# Fitting a minibinder to a basic, serine-rich antitoxin surface

A surface made of arginine, lysine and serine is an awkward one to bind. Its side chains are already well solvated, so a partner must replace the water it displaces with accurately placed hydrogen bonds and salt bridges. Our target, an Aeromonas protein with an antitoxin Xre/MbcA/ParS-like toxin-binding domain, presents such a site.

Target sequence: MPYATYQAATANFLLEALGIPRDPLGAHLWIVAGVSPDILYRLAELMKTDVGTVCQWAGISRSALARKLRIEVPLSISQGARVYGVAQALDVVLLFHRNDAIKAVSWLNRTAWGLGGVAPATLLTTQMGVQAVVELVGRIEHGVCQ

Starting binder, 71 residues: MIDLERLFRVFLAEFEEDVEDTGLDEVSEDELYLAFRDFFIFARLDQGDEPTTQDVRNTFKAFLKFVKKNQ

On the target, Ser61 leads into a helix carrying Arg62, Ser63, Ala64, Arg67, Lys68 and Arg70. A loop with Val73 and Ser76 then runs into a helix bearing Ile77, Ser78, Gln79 and Arg82. The binder faces this site with its helices 1 and 2 and the loop between them.

Every structure and every change in binding described here is computed, not measured. Each design is built on, and compared with, the best so far, which we call the baseline.

## Around the target's Arg70 and Ser61

The first design changes binder Ala35 to Ser in helix 2, where the alanine only grazes target Ser63, Arg67 and Arg70. With this substitution, predicted affinity for the target rises, and Ser35 enters the baseline. The new hydroxyl hydrogen-bonds to Arg70. It probably helps by giving the guanidinium group a partner while adding very little bulk.

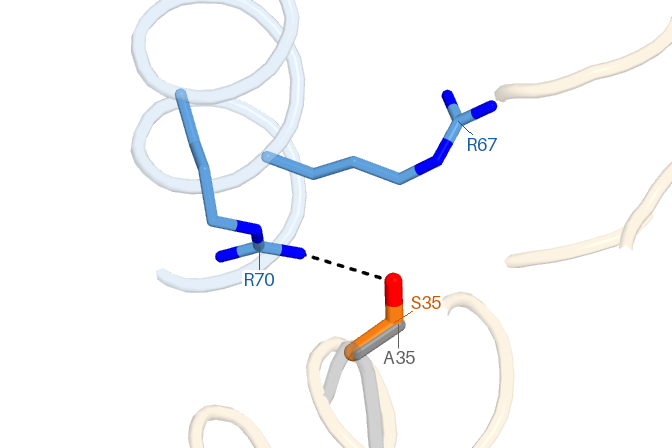
Binder Ala35 to Ser beside target Arg67 and Arg70, with the old side chain gray, the new one orange and target residues blue. These views use one predicted model apiece and draw its polar contacts as dashes; the text follows the consensus of the predictions, so the two can differ.

In helix 1, binder Glu14 hydrogen-bonds to target Ser61. The computed outcome of Glu14 to Asp is a much more stable complex, so Asp14 is kept. The hydrogen bond to Ser61 remains, and the contacts alone do not explain so large a gain. One possibility is that aspartate, a methylene shorter, fits the gap better and gives up less flexibility on binding.

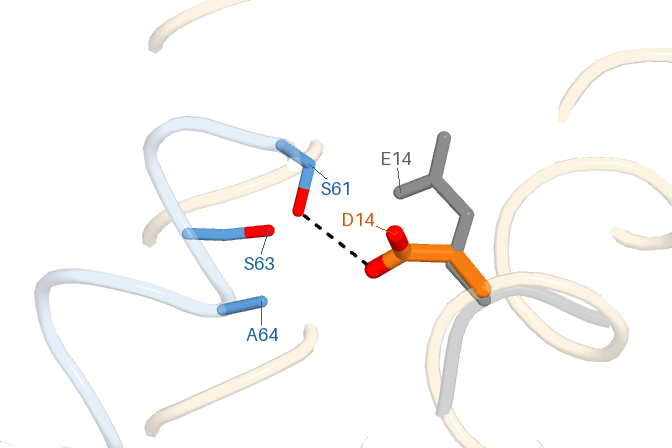
Binder Glu14 to Asp, with target Ser61, Ser63 and Ala64.

## The binder's acidic face

The next change pairs binder Glu17 to Asn with Asp18 to Lys. Glu17 rests against target Ser78 and forms a salt bridge with Arg82. Asp18 lies against Ala64 and Lys68, pairs with the charges of Arg67 and Lys68, hydrogen-bonds to Gln79, and makes a backbone hydrogen bond with Lys68. The predicted hold becomes far looser, and the baseline stands. No reliable bound arrangement emerges, so there are no new contacts to read. Removing acids and introducing a lysine beside basic residues is probably costly, though we cannot divide the blame.

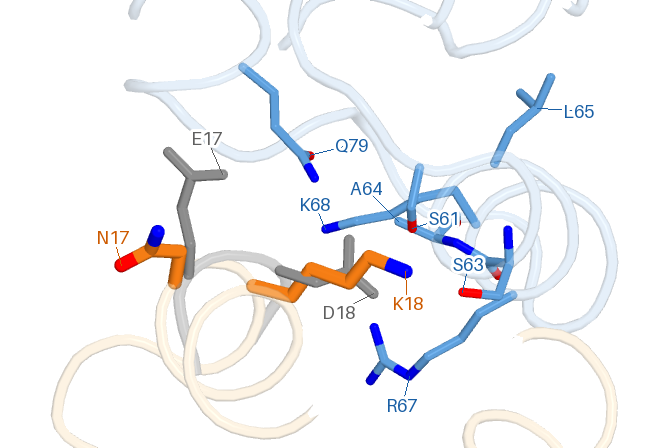
Binder Glu17 to Asn and Asp18 to Lys, overlaid on the baseline pose near target Ala64, Arg67, Lys68 and Gln79.

Now take binder Asp25 to Glu with Glu31 to Asp. Asp25, in the loop, has no lasting target contact, while Glu31, in helix 2, lies along target Arg67 and forms salt bridges with it and Arg70. Should the binder carry both, its affinity is expected to rise, and both join the baseline. Asp31 keeps the same partners, Glu25 stays clear of the target, and binder Asp21 gains packing against target Ile77. The shorter acid may let the binder settle closer, but neither substitution is tested alone.

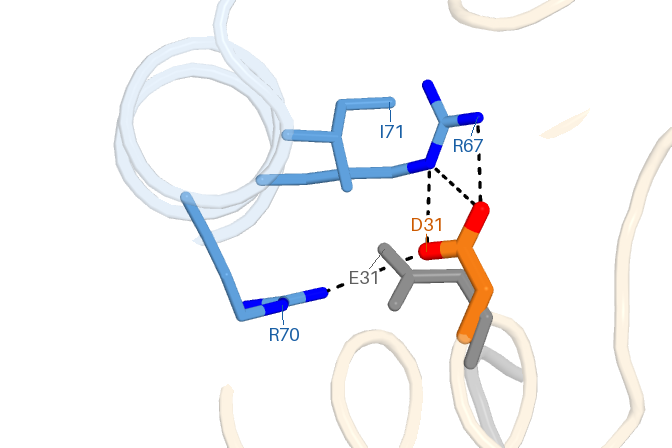
Binder Glu31 to Asp, with target Arg67, Arg70 and Ile71.

Another design combines binder Asp18 to Tyr with Glu20 to Lys. Asp18 holds its network around target Arg67, Lys68 and Gln79, while Glu20 touches Ser76 and hydrogen-bonds to Ser76 and Ser78, including the latter's backbone. The pair greatly destabilizes the modelled complex and is dropped. The model cannot place this binder with confidence. A tyrosine ring may crowd position 18, and the combined loss of negative charge probably suits this basic site poorly.

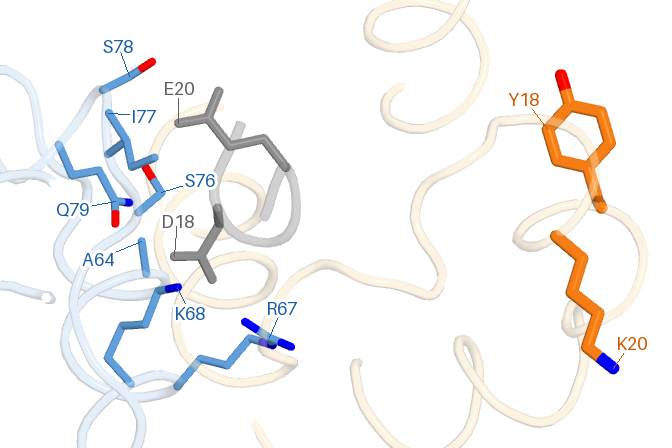
Binder Asp18 to Tyr and Glu20 to Lys, overlaid on the baseline pose near target Arg67, Lys68, Ser76, Ser78 and Gln79.

## Binder helix 1 and its neighboring acids

Binder Phe15 packs against target Arg67. The change is Phe15 to Met, and the predicted effect is a looser hold, so phenylalanine stays. Methionine still touches Arg67, but binder Glu17, Glu20 and Asp21 each lose contact with part of the target's Ser76 to Ser78 stretch. A broad, rigid ring may support the arginine, and steady the helix, better than a flexible chain does.

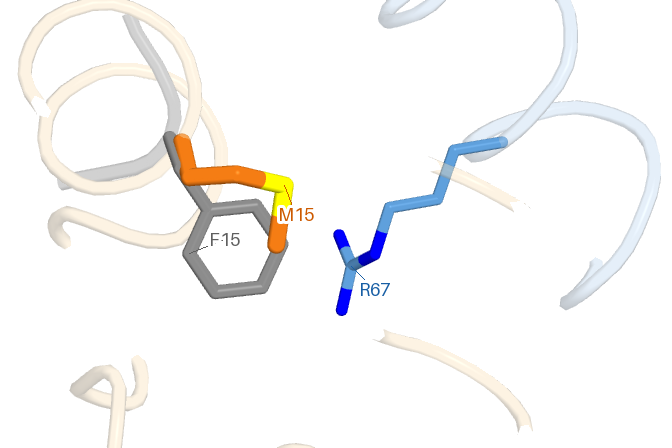
Binder Phe15 to Met, with target Arg67.

Consider binder Asp21 to Val together with Asp31 to Glu. Asp21 sits against target Ser76 and Ile77 and hydrogen-bonds to the Ile77 backbone, while Asp31 lies on Arg67 and bridges to both Arg67 and Arg70. If the binder carries this pair, predicted affinity falls sharply, and neither is retained.

Val21 touches only Ser76, and Glu31 loses the Arg67 salt bridge. Binder Glu17 lets go of target Ser78 and Arg82, and binder Asp18 leaves Ala64. Binder Thr22 gains a hydrogen bond to target Lys68, but binder Arg37 comes close to the like charge of target Arg70. Valine's side chain cannot accept a hydrogen bond, which may release an anchor, although the longer acid at 31 could also contribute.

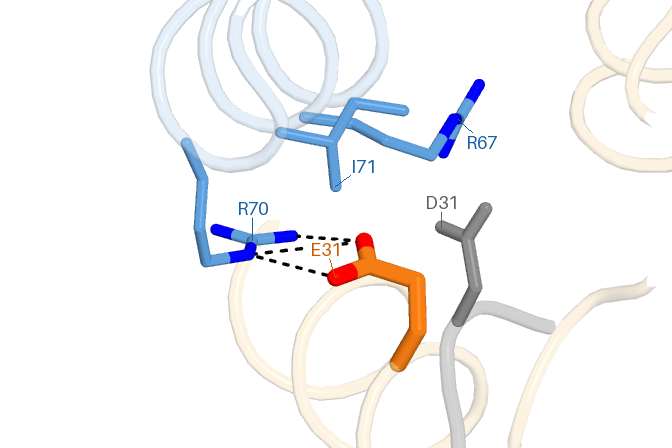
Binder Asp31 to Glu, with target Arg67, Arg70 and Ile71.

Binder Asp14 to Glu comes with Glu17 to Gln, altering the residue bonded to target Ser61 and the one that meets Ser78 and Arg82. The computed outcome is a far less stable complex, leaving the baseline as it is. No well-defined pose results. The reversion at 14 undoes an earlier large gain, and glutamine lacks the charge to pair with Arg82, so both may matter.

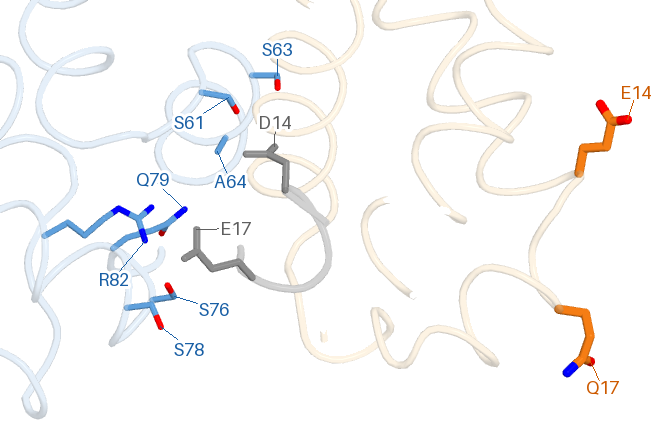
Binder Asp14 to Glu and Glu17 to Gln, overlaid on the baseline pose near target Ser61, Ser78 and Arg82.

Binder Asp21 to Glu lengthens the acid that lies against target Ser76 and Ile77 and bonds to the Ile77 backbone. The hold is predicted to loosen, and Asp21 remains. Glu21 still touches Ser76 and now hydrogen-bonds to Ser76 and Ser78, but it abandons Ile77. Binder Glu20 loses its bonds to Ser76 and the Ser78 backbone, and binder Glu17 no longer rests on Ser78. The longer acid seems to overshoot and compete with its neighbors: the same charge does not guarantee the same fit.

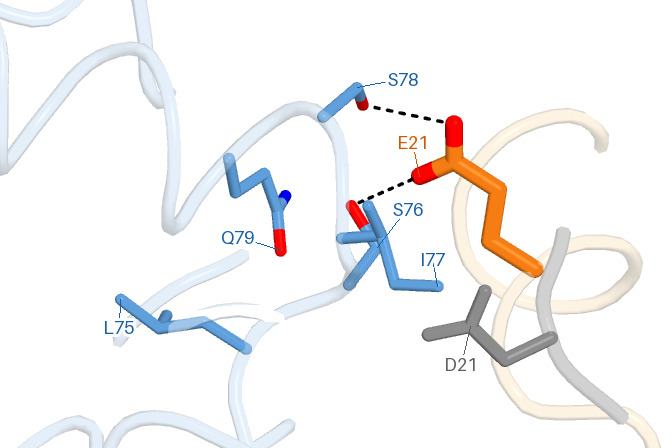
Binder Asp21 to Glu, with target Ser76, Ile77, Ser78 and Gln79.

## Binder helix 2 against the basic helix

Binder Ser35 hydrogen-bonds to target Arg70, and binder Phe42 covers target Arg62 and Ser63. Should the binder carry Ser35 to Gln and Phe42 to Gln, its predicted affinity drops steeply, so the pair is set aside. The model finds no convincing placement. Glutamine may be too long for position 35 and a poor replacement for the flat surface at 42, but this design cannot separate the two.

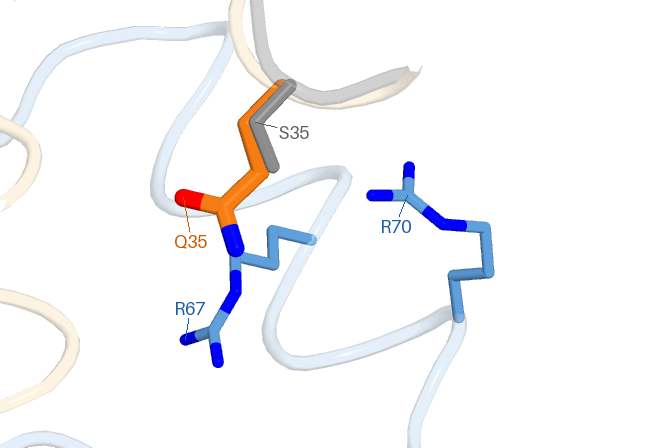
Binder Ser35 to Gln, overlaid on the baseline pose near target Arg67 and Arg70.

Binder Phe39 only brushes target Ser63. Phe39 to Thr destabilizes the modelled complex and is not carried forward. Threonine actually gains a hydrogen bond to Ser63, so the target contacts do not account for the loss. Perhaps the ring supports the binder's own packing in a way that a small polar residue cannot.

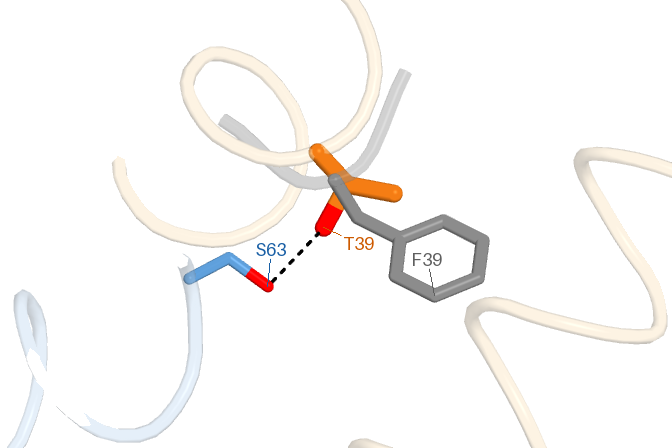
Binder Phe39 to Thr, with target Ser63.

## Where helix 1 meets the loop

The change here is binder Asp18 to Gly with Thr22 to Glu. Asp18 engages target Ala64, Arg67, Lys68 and Gln79, whereas Thr22 has no persistent target contact. The predicted hold is tighter, and both substitutions enter the baseline.

Gly18 keeps only the backbone hydrogen bond with Lys68. Glu22 takes over the salt bridges to Arg67 and Lys68 and packs against target Val73. Binder Glu17 gains a hydrogen bond to target Ser78 and packing on Gln79, while binder Glu20 loses contacts with Ser76 and the Ser78 backbone. It looks as though the charge has moved to a better position and the glycine leaves room for a closer approach. The gain belongs to the pair, since neither is tried separately.

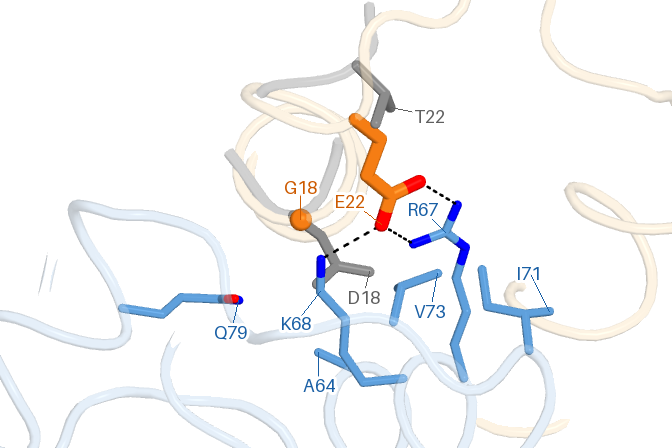
Binder Asp18 to Gly and Thr22 to Glu, with target Ala64, Arg67, Lys68, Val73 and Gln79.

Binder Glu17 now makes a backbone hydrogen bond with target Ser76, bonds to Ser78, rests on Gln79 and pairs with Arg82, and binder Phe39 now packs on Ser63. With Glu17 to Arg and Phe39 to Gln, affinity is expected to fall a long way, and the baseline is unchanged. No dependable pose is found. An arginine facing Arg82 is likely repulsive, and losing the ring at 39 may add to the cost.

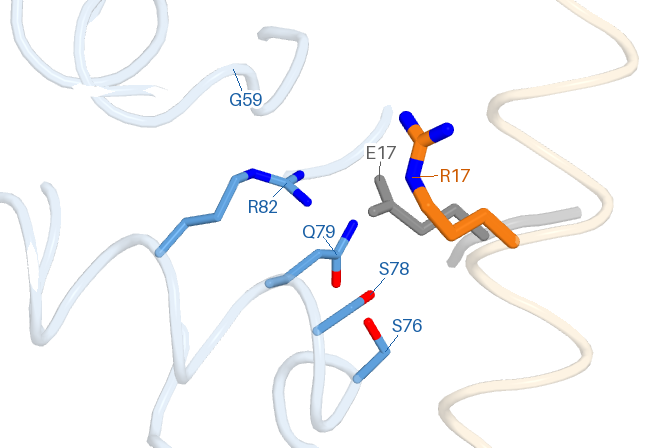
Binder Glu17 to Arg, overlaid on the baseline pose near target Ser76, Ser78, Gln79 and Arg82.

Binder Val19 makes only glancing contact with target Arg67. The computed outcome of Val19 to Gly is strong destabilization of the complex, so valine stays. Glycine's contact is just as marginal, but binder Glu17 loses its backbone bond with Ser76 and its packing on Gln79, and binder Asp21 lifts off Ser76. The effect appears indirect: consecutive glycines at 18 and 19 may loosen the helix end that positions these acids.

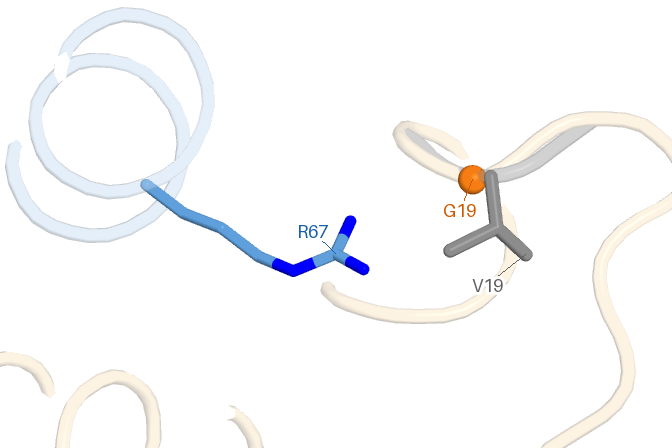
Binder Val19 to Gly, with target Arg67.

Next comes binder Glu17 to Thr with Asp38 to Tyr. Glu17 spans target Ser76, Ser78, Gln79 and Arg82, while Asp38 lies against Ser63 and forms a salt bridge with Arg70. The predicted hold is much looser, and the design is discarded. Its bound position is too uncertain to interpret. Neither replacement can form a salt bridge, so the binder plausibly loses anchors on both target helices at once.

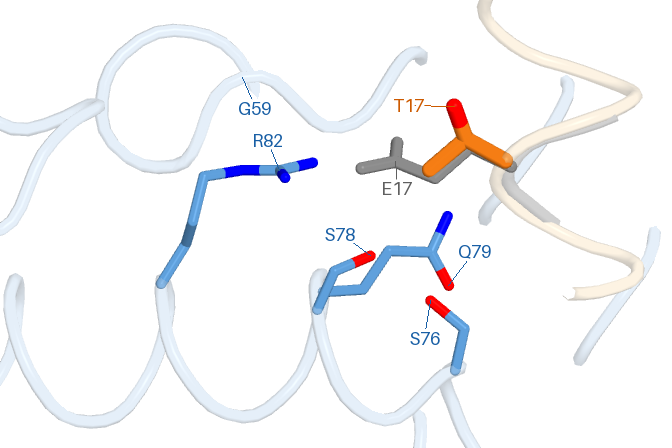
Binder Glu17 to Thr, overlaid on the baseline pose near target Ser76, Ser78, Gln79 and Arg82.

## Along the target's Ser61, Ser63 and Arg67

Binder Asp14 hydrogen-bonds to target Ser61. Should the binder carry Asp14 to Val, predicted affinity falls greatly, and the aspartate is retained. The model settles on no clear complex. Both acids tried here can accept a bond from Ser61 and valine's side chain cannot, which suggests that this position needs polarity as well as a suitable length.

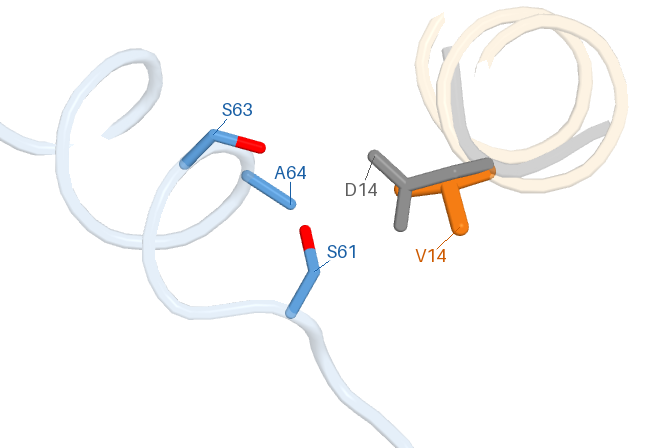
Binder Asp14 to Val, overlaid on the baseline pose near target Ser61, Ser63 and Ala64.

Binder Phe39 to Ile replaces the ring resting on target Ser63. This markedly destabilizes the modelled complex, and Phe39 stays. No trustworthy pose is obtained. Hydrophobicity alone appears insufficient. Isoleucine, like threonine, is smaller and branches close to the backbone, so it may fail to fill the ring's space.

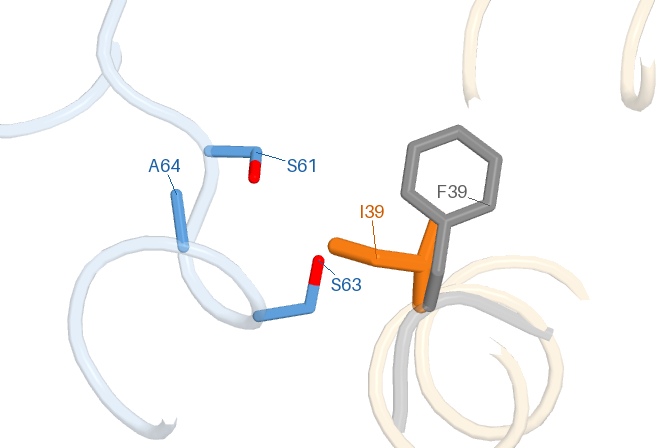
Binder Phe39 to Ile, overlaid on the baseline pose near target Ser61, Ser63 and Ala64.

Binder Phe15 to His puts a different ring where phenylalanine lies against target Arg67. The hold is predicted to be far looser, so the baseline keeps Phe15. The binder's placement is again unresolved. Histidine is smaller and more polar, and together with the methionine result this suggests a preference for a large, nonpolar aromatic face.

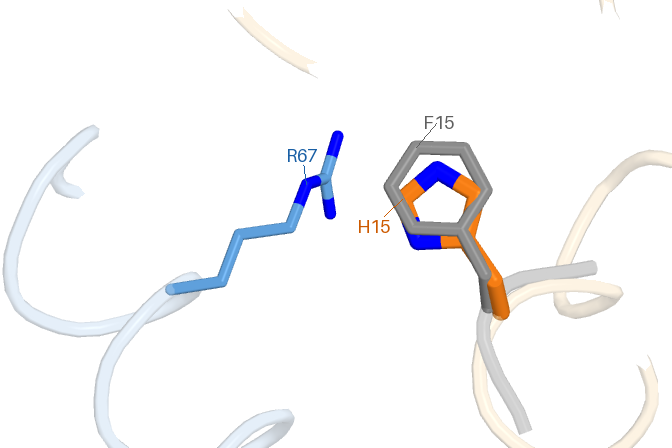
Binder Phe15 to His, overlaid on the baseline pose near target Arg67.

## The interface as a whole

The best design carries Glu14 to Asp, Asp18 to Gly, Thr22 to Glu, Asp25 to Glu, Glu31 to Asp and Ala35 to Ser. It is predicted to bind far better than the starting binder, with a confidently modelled interface.

Final binder: MIDLERLFRVFLADFEEGVEDEGLEEVSEDDLYLSFRDFFIFARLDQGDEPTTQDVRNTFKAFLKFVKKNQ

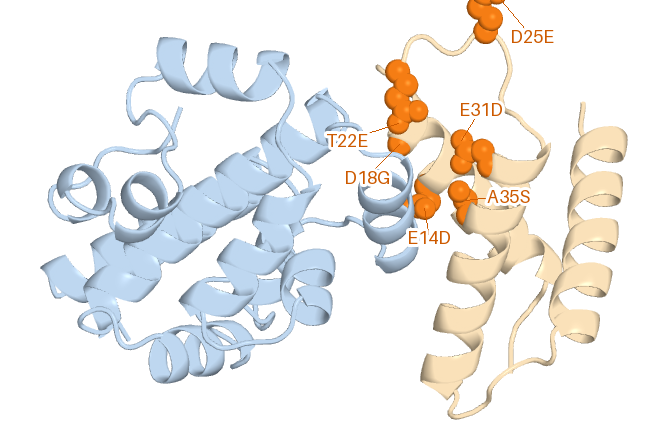
The whole final complex, with the target pale blue, the binder pale orange and side chains that differ from the start as orange spheres.

The predictions favor a binder whose acids match the target in both position and length. Short aspartates suit binder position 14, at target Ser61, and position 21, at the Ile77 backbone. Binder Glu22, accompanied by Gly18, serves Arg67 and Lys68, while binder Asp31, Asp38 and the small hydroxyl of Ser35 gather around Arg70. Binder Glu17 reaches Arg82, and every design replacing it fares much worse, though always with another substitution present. Binder Asp46 pairs with Arg62 and binder Leu34 packs on Arg70, but neither is varied.

The predictions also favor phenylalanine at binder position 15, against target Arg67, and at 39, beside Ser63, with Val19 kept as a likely support for helix 1. Binder Phe42 covers Arg62 and Ser63, although its only test is in a pair. They argue against adding positive charge opposite the basic residues, lengthening the acids at 14 and 21, removing an acid without another to take over its partners, and trading a well-packed ring for a smaller side chain, even one that adds a hydrogen bond.